Mutating a nanobody against a replication initiation factor domain

A tryptophan on a β-strand, with charged residues and a helix nearby, is the landmark of this binding site. The target is a replication initiation factor domain-containing protein from Gammaproteobacteria, possibly just one domain of it.

Target sequence: MDYHVTRADACVDWVEEGLFDSLSAHLIAYAKDNGISINQQGDWARGQARTLYLGSPQSPVRICLYEKGYEQGGGAPLDWTRLEVRVKPK

Starting nanobody: QVQLQESGGGLVQAGGSLRLSCTTSGLTDSIRSVSWFRQAPGEEREFVGAIIVSNGGTDYADSVKGRFTISRDNAKNTFYLQMNSLKTEDTAVYYCAADVPDDDRIGHSTYYWGQGTQVTVSS

The two are predicted to dock like this:
């Protein structure tokens, strides 16, 4: 039985050098091609502690891509990328 | 909520090995990663390494890379820190932490911490 949920979430993690750069570039291009709002937080100039949001807070689908390693703290950089997707009805 | 308990700490000679355990309980299906940190007296807490639950991917601080290995036993809800070629500078209280993404805020997590276990490396 498939039940329509009020909100569906996915969370995917990778440890891979360069993945945040490549995936964020693809997502930004996709968002621009489809008129999807983009919000970028963190230090994009230095490539540190970056967060990319696609979709407004009111959107039925919202995507967040971020450098998870900087969130952990403790002074060690990581090539750890996390993708979160939230899906809600209208 | 998630509870964590570290064990396996103790006194070991430099060059030796020790395996720490982190046993998780509670809402363990919500854990996305487990990390190890350490803190020596008078120092800030330092990241040691992490394991991603979904795919087993690991990453380590440069100071321990090649010497420490994180693994898990899903049947026991237990994560391990295998420490080899120990040095006196590895002396610290070691903590494990579980990362649980927030339900109400995309891109945010709650962290649950154990009480820590002492590792002392003598020369």
């Amino acid at each position: 039985m498939d039940y329509h949920v009020t909100r569906a979430d996915a969370c995917v993690d990778w440890v891979e050098e360069g993945l945040f750069d490549s995936l964020s570039a693809h997502l930004i291009a996709y968002a621009k091609d489809n008129g999807i709002s983009i919000n970028q937080q963190g230090d994009w100039a230095r490539g540190q502690a970056r967060t990319l949001y696609l979709g407004s807070p009111q959107s039925p689908v919202r995507i967040c891509l971020y450098e998870k390693g900087y969130e952990q703290g403790g002074g060690a950089p990581l090539d750890w990328t996390r993708l979160e997707v939230r899906v809600k009805p209208k | 909520q998630v509870q964590l308990q570290e064990s396996g700490g103790g006194l070991v000679q430099a060059g030796g090995s020790l395996r720490l355990s982190c046993t998780t309980s509670g809402l363990t299906d919500s854990i996305r990663s487990v990390s190890w940190f350490r803190q020596a007296p008078g120092e800030e807490r330092e990241f040691v390494g992490a394991i991603i639950v979904s795919n087993g991917g690991t990453d380590y601080a440069d100071s321990v890379k090649g010497r420490f290995t994180i693994s898990r036993d899903n049947a026991k809800n237990t994560f391990y820190l295998q420490m080899n070629s120990l040095k006196t500078e590895d002396t610290a209280v070691y903590y494990c932490a579980a990362d649980v993404p927030d339900d109400d805020r995309i891109g945010h997590s709650t962290y649950y911490w154990g009480q820590g276990t002492q590792v002392t490396v003598s020369s």

All structures and binding changes here are computed predictions, unconfirmed by measurement. Numbering runs sequentially along each chain rather than by an antibody scheme.

Initially, the binder's CDR1 and CDR2 loops meet that tryptophan, target Trp80, while CDR3 reaches across the target's strands and helix. Mutations are always in the binder, and each variant is made from, and compared with, the best design so far.

1. Q: What do S33I in CDR1 and D99P in CDR3 do together?

A: They are expected to hurt badly. Ser33 originally rests against target Trp80, and Asp99 forms salt bridges with target Lys68 and Arg82. Proline cannot supply that charge, but the variant has no reliable placement, so neither mutation can be singled out.

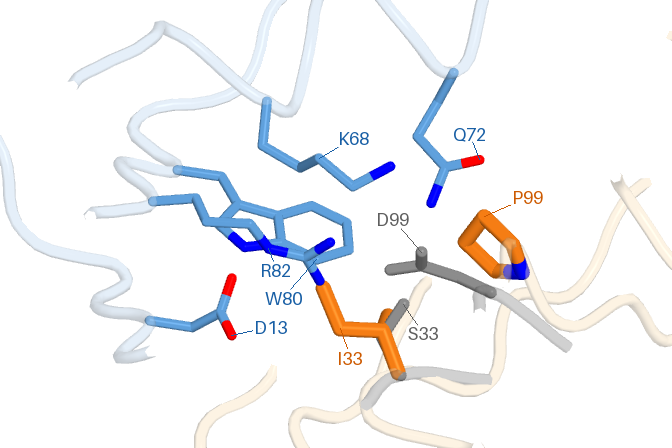
S33I and D99P overlaid on the earlier pose near target Lys68, Trp80 and Arg82, with old side chains gray, new ones orange and target residues blue. In every panel, a dashed line is a polar contact in that particular model; only those that persist from model to model count as bonds in the text.

2. Q: How do D99S and R105K, both in CDR3, fare?

A: This pair is expected to hurt severely, and its position on the target is uncertain. Lysine keeps the charge of Arg105, which only grazes target Arg86. Serine removes the charge that pairs with target Lys68 and Arg82, making D99S the likelier cause.

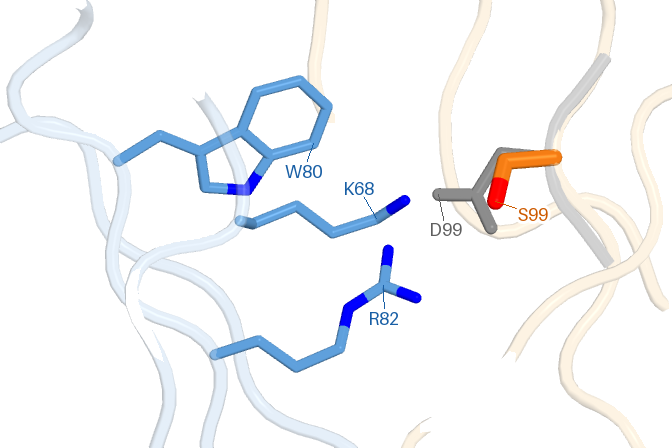
D99S overlaid on the earlier pose beside target Lys68, Trp80 and Arg82.

3. Q: What follows from D59H in CDR2 with R105D in CDR3?

A: The combination is expected to help, and both mutations are kept. His59 lies against target Val15, as aspartate did. Asp105 makes no lasting contact, though binder Ile106 gains a backbone hydrogen bond to target Tyr53. Removing a positive charge near target Arg86 may contribute, but neither mutation is tested alone.

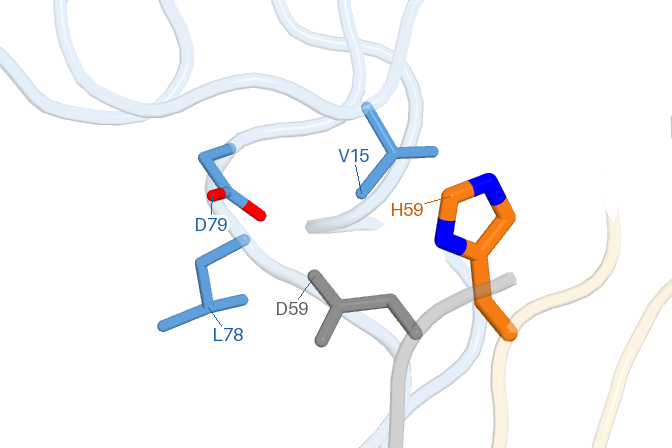
D59H with target Val15, Leu78 and Asp79.

4. Q: What if CDR3 takes D99Q and Y111Q?

A: These are expected to hurt. Neutral Gln99 gives up the salt bridges and merely brushes target Lys68 and Gln72. Tyr111 hydrogen-bonds to target Lys68 and Glu71 and packs against the helix, whereas Gln111 bonds to target Gln72. Either change could be responsible.

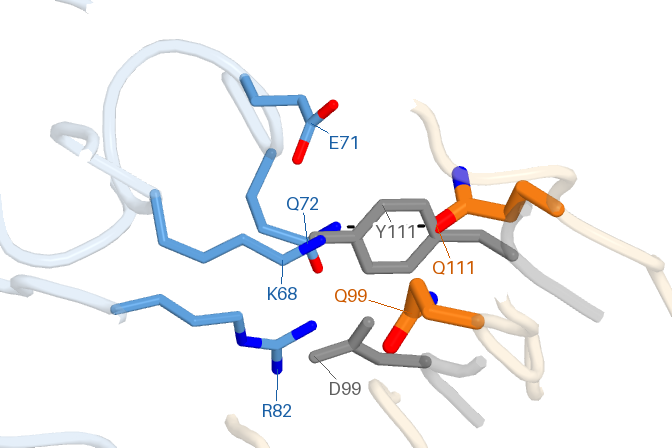
D99Q and Y111Q with target Lys68, Glu71, Gln72 and Arg82.

5. Q: How does CDR3 respond to D99T with S109P?

A: Together they are expected to hurt greatly. Thr99 loses the salt bridges, and Pro109 lacks the hydrogen bond that serine makes to target Arg82. That arginine loses both partners, a plausible reason for so large a drop.

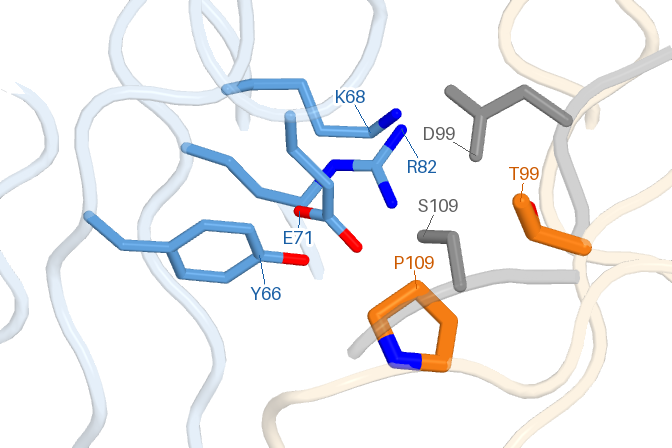
D99T and S109P with target Tyr66, Lys68, Glu71 and Arg82.

6. Q: What comes of I106W and G107P in CDR3?

A: The pair is expected to hurt. Trp106 covers much the same strand surface as isoleucine, trading a backbone hydrogen bond to target Tyr53 for a bond to target Glu84. Pro107 packs more closely than glycine and bonds through its backbone to target Tyr66. However, binder Asp102 and Asp103 lose backbone bonds to target Arg86, so bulk or stiffness may displace the loop.

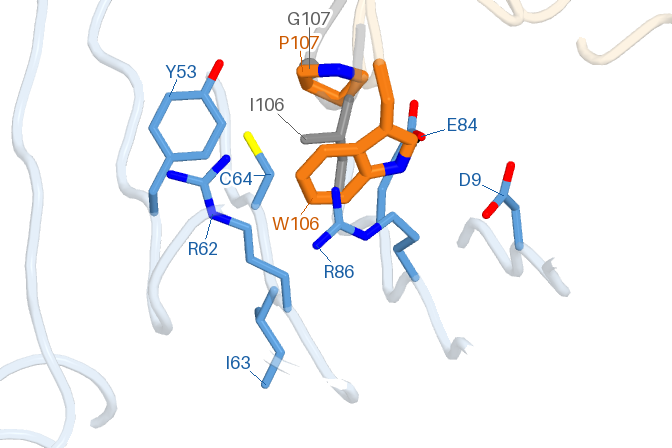
I106W and G107P with target Tyr53, Arg62, Cys64, Glu84 and Arg86.

7. Q: What is the effect of I52W in CDR2 with D99E in CDR3?

A: They are expected to hurt. Ile52 sits against target Asp13; tryptophan adds a hydrogen bond there and reaches target Trp80. Glu99 retains the salt bridges. Binder Ser33 and Ala50 lose their packing on target Trp80, suggesting that one or both larger side chains disturb the fit.

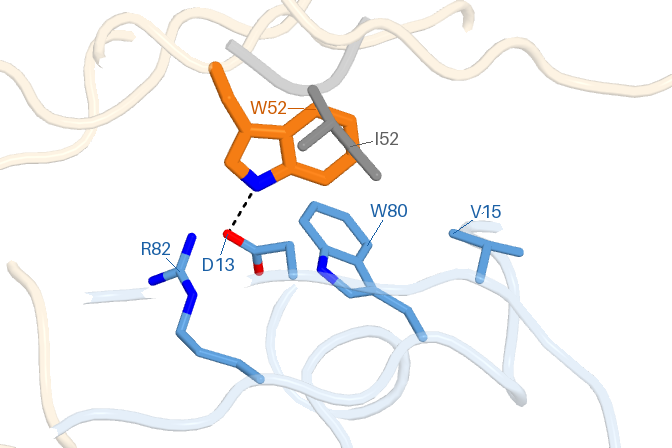
I52W with target Asp13, Val15, Trp80 and Arg82.

8. Q: Where do D104Q and Y111N in CDR3 lead?

A: They are expected to help, and both carry forward. Asp104 scarcely meets target Arg86, while Gln104 makes a backbone hydrogen bond to target Arg7. Asn111 exchanges tyrosine's helix contacts for a bond to target Gln72. Binder Asp105 gains salt bridges with target Arg62 and Arg86, perhaps outweighing bonds lost by binder Asp102 and Asp103. The credit cannot be divided.

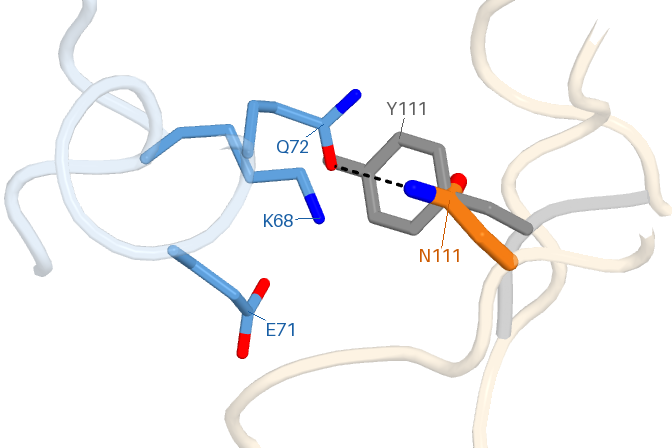
Y111N with target Lys68, Glu71 and Gln72.

9. Q: What does D99E do alone?

A: This CDR3 mutation is expected to hurt. Glutamate still pairs with target Lys68 and Arg82, but neighboring contacts shift, and binder Ser33 again leaves target Trp80. Charge alone seems insufficient: aspartate's shorter reach probably matters too.

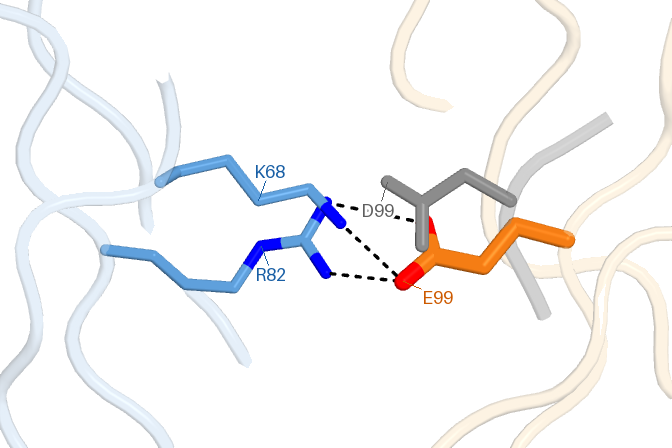
D99E with target Lys68 and Arg82.

10. Q: How does N55Y in CDR2 compare?

A: It is expected to make little difference and is not kept. By now Asn55 only skims target Asp13, and tyrosine just skims target Asp13 and Val15. The position appears peripheral.

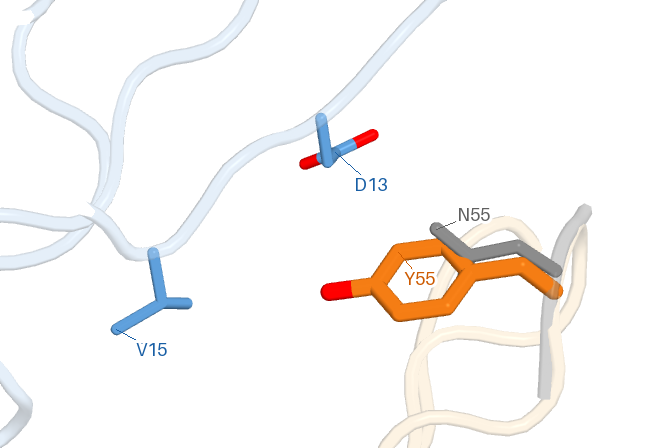
N55Y with target Asp13 and Val15.

11. Q: What happens with S35Y in CDR1?

A: Tyrosine here is expected to hurt. Serine's hydrogen bond to target Gln72 gives way to packing on target Gln72 and Trp80. A short side chain apparently places its hydroxyl better against this helix.

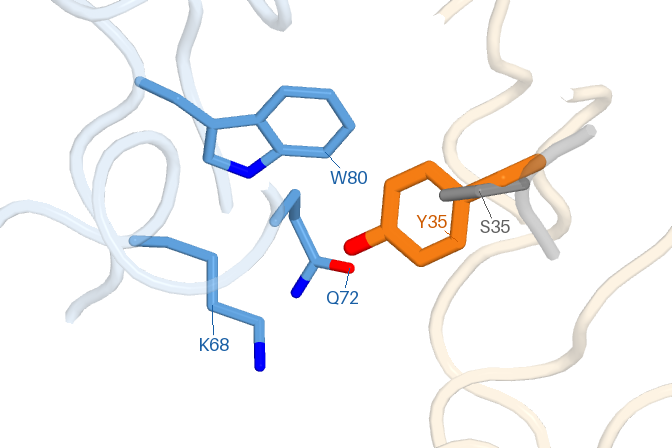
S35Y with target Lys68, Gln72 and Trp80.

12. Q: And I52K in CDR2?

A: The change is expected to hurt. Lysine keeps isoleucine's packing on target Asp13 and adds target Trp80, but forms no salt bridge, while binder Gln104 loses its bond to target Arg7. Given the tryptophan variant too, a compact nonpolar side chain may fit best.

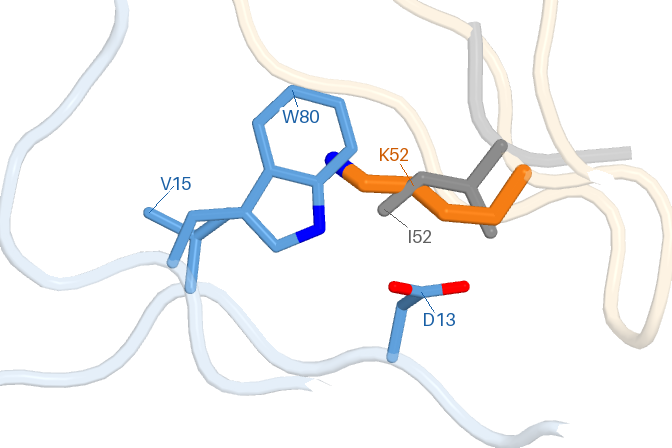
I52K with target Asp13, Val15 and Trp80.

13. Q: What do R32L and S35T in CDR1 bring?

A: They are expected to leave binding about the same and are set aside. Thr35 preserves the hydrogen bond to target Gln72. Leu32 still packs on target Cys11 and Arg82, shedding both arginine's salt bridge with target Glu84 and its like-charge approach to target Arg82. Those effects may cancel.

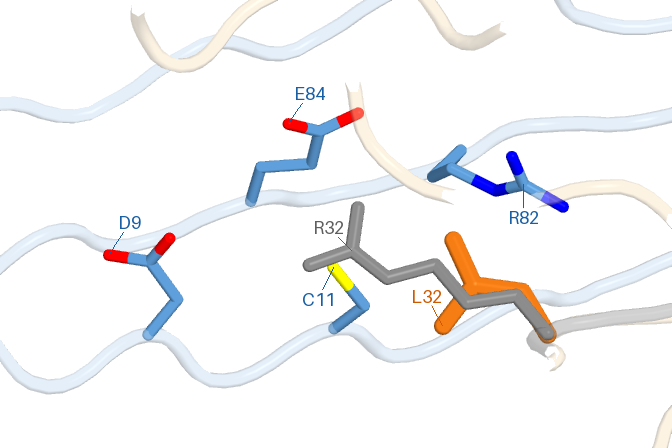
R32L with target Asp9, Cys11, Arg82 and Glu84.

14. Q: What does I106T do in CDR3?

A: It is expected to help and joins the best design so far. Threonine keeps the backbone hydrogen bond to target Tyr53 but gives up isoleucine's broad strand packing. Binder Asp105 trades target Arg62 for salt bridges with target Arg7 and Lys88, and binder His108 takes over Gly107's backbone bond to target Glu84. The smaller side chain may let the loop settle more favorably.

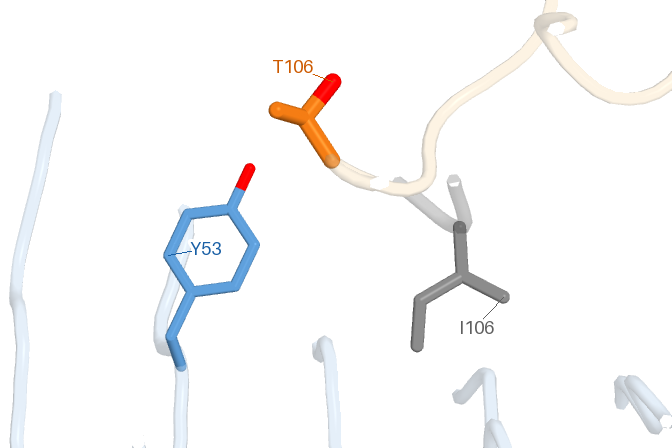
I106T with target Tyr53, the old binder overlaid on the new pose.

15. Q: How do T106H and G107R in CDR3 perform?

A: This variant is expected to hurt. His106 loses the bond to target Tyr53 and finds no stable partner. Gly107 lightly touches target Glu84, whereas arginine only brushes target Glu71. Binder Arg32 also loses its salt bridge with target Glu84. As in variant 6, enlarging this stretch may misplace the loop.

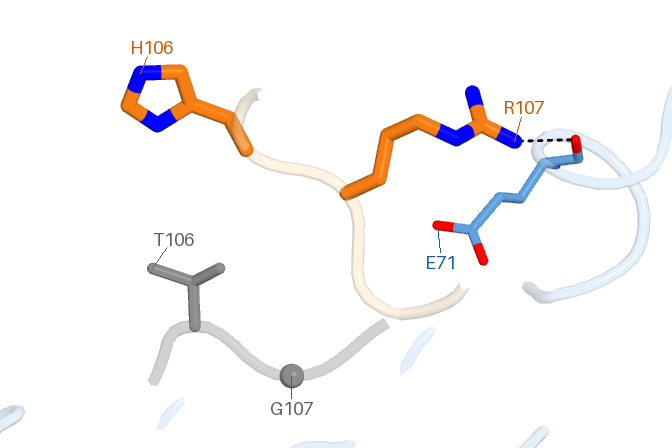
T106H and G107R with target Glu71, the old binder overlaid on the new pose.

16. Q: What is the outcome of H108K in CDR3?

A: It is expected to hurt substantially. His108 hydrogen-bonds to target Thr51 and Glu71, packs on target Tyr66 and bonds through its backbone to target Glu84. Lysine keeps much of this and forms a salt bridge with target Glu71, but the backbone bond disappears, as does binder Asp105's bridge to target Arg86. A flexible chain may brace the loop less well than a ring.

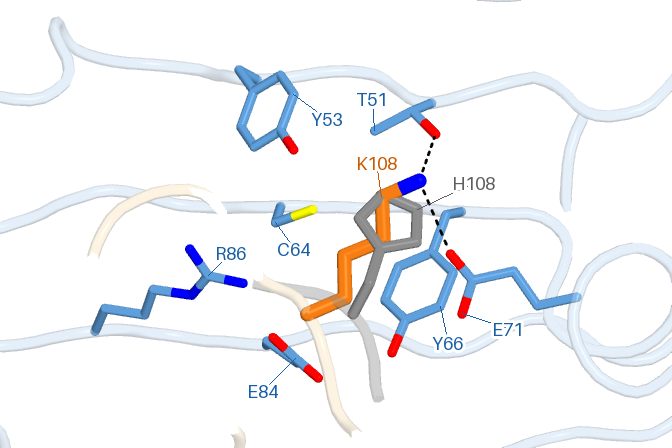
H108K with target Thr51, Tyr66, Glu71 and Glu84.

17. Q: How does R32K in CDR1 turn out?

A: Lysine is expected to hurt. It keeps arginine's packing on target Cys11 and Arg82 but loses the salt bridge with target Glu84, and binder Ser109 loses a bond to target Glu71. Leucine gives up the same bridge at little apparent cost in variant 13, so lysine's problem may be retaining a charge without a partner.

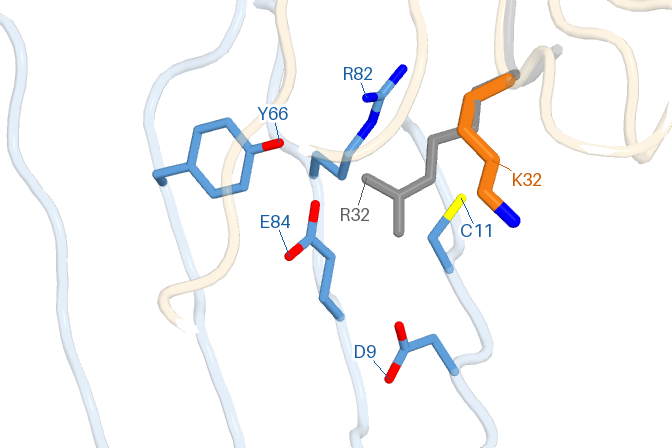
R32K with target Cys11, Arg82 and Glu84.

18. Q: What about H108M in CDR3?

A: Methionine is expected to hurt sharply. Histidine's hydrogen bonds and packing give way to glancing contacts with target Tyr53, Tyr66, Glu84 and Arg86. Alongside the lysine result, this suggests that both histidine's shape and its polarity matter.

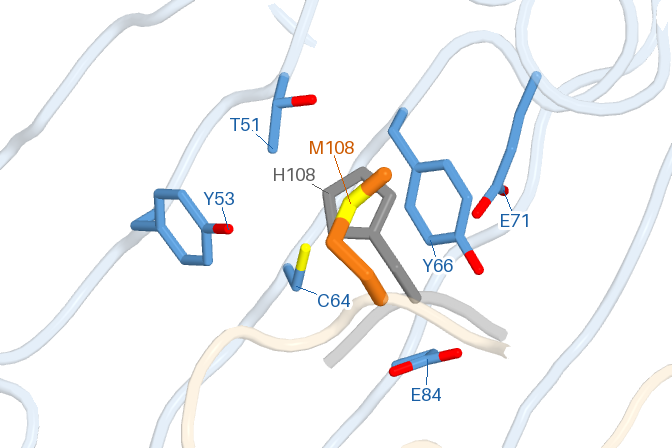
H108M with target Thr51, Tyr66, Glu71 and Glu84.

The overall best is variant 14, carrying D59H, D104Q, R105D, I106T and Y111N. It is predicted to bind far better than the start, with a confidently modelled interface.

Final nanobody: QVQLQESGGGLVQAGGSLRLSCTTSGLTDSIRSVSWFRQAPGEEREFVGAIIVSNGGTHYADSVKGRFTISRDNAKNTFYLQMNSLKTEDTAVYYCAADVPDDQDTGHSTNYWGQGTQVTVSS

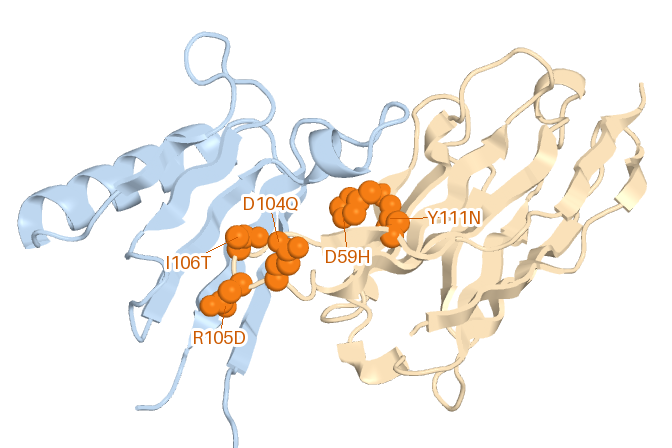
The final complex, with the target pale blue, the binder pale orange and side chains that differ from the start as orange spheres.

For this target, the predictions favor a CDR3 that pairs acidic side chains with basic patches. Binder Asp99 meets target Lys68 and Arg82, where even glutamate falls short. Binder Asp105 meets target Arg7, Arg86 and Lys88, although its benefit is never isolated. Binder His108 supplies a polar ring against target Thr51, Tyr66 and Glu71, with small Thr106 and Gly107 leading into it.

Along the target's helix, the predictions favor short hydrogen-bonding side chains: binder Ser35 and Asn111 for target Gln72, and binder Ser109 for target Lys68, Glu71 and nearby Arg82. Compact binder Ser33, Ala50 and Ile52 fit around target Trp80, while framework Phe47 lies along the target loop from Gly74 to Pro77.

The changes to avoid are replacing binder Asp99 or His108, putting lysine at binder position 32 or 52, and adding bulk at 35 or, probably, 52, 106 and 107. Extra contact at the mutated residue often comes with losses elsewhere, so the fit of the whole loop appears to matter more.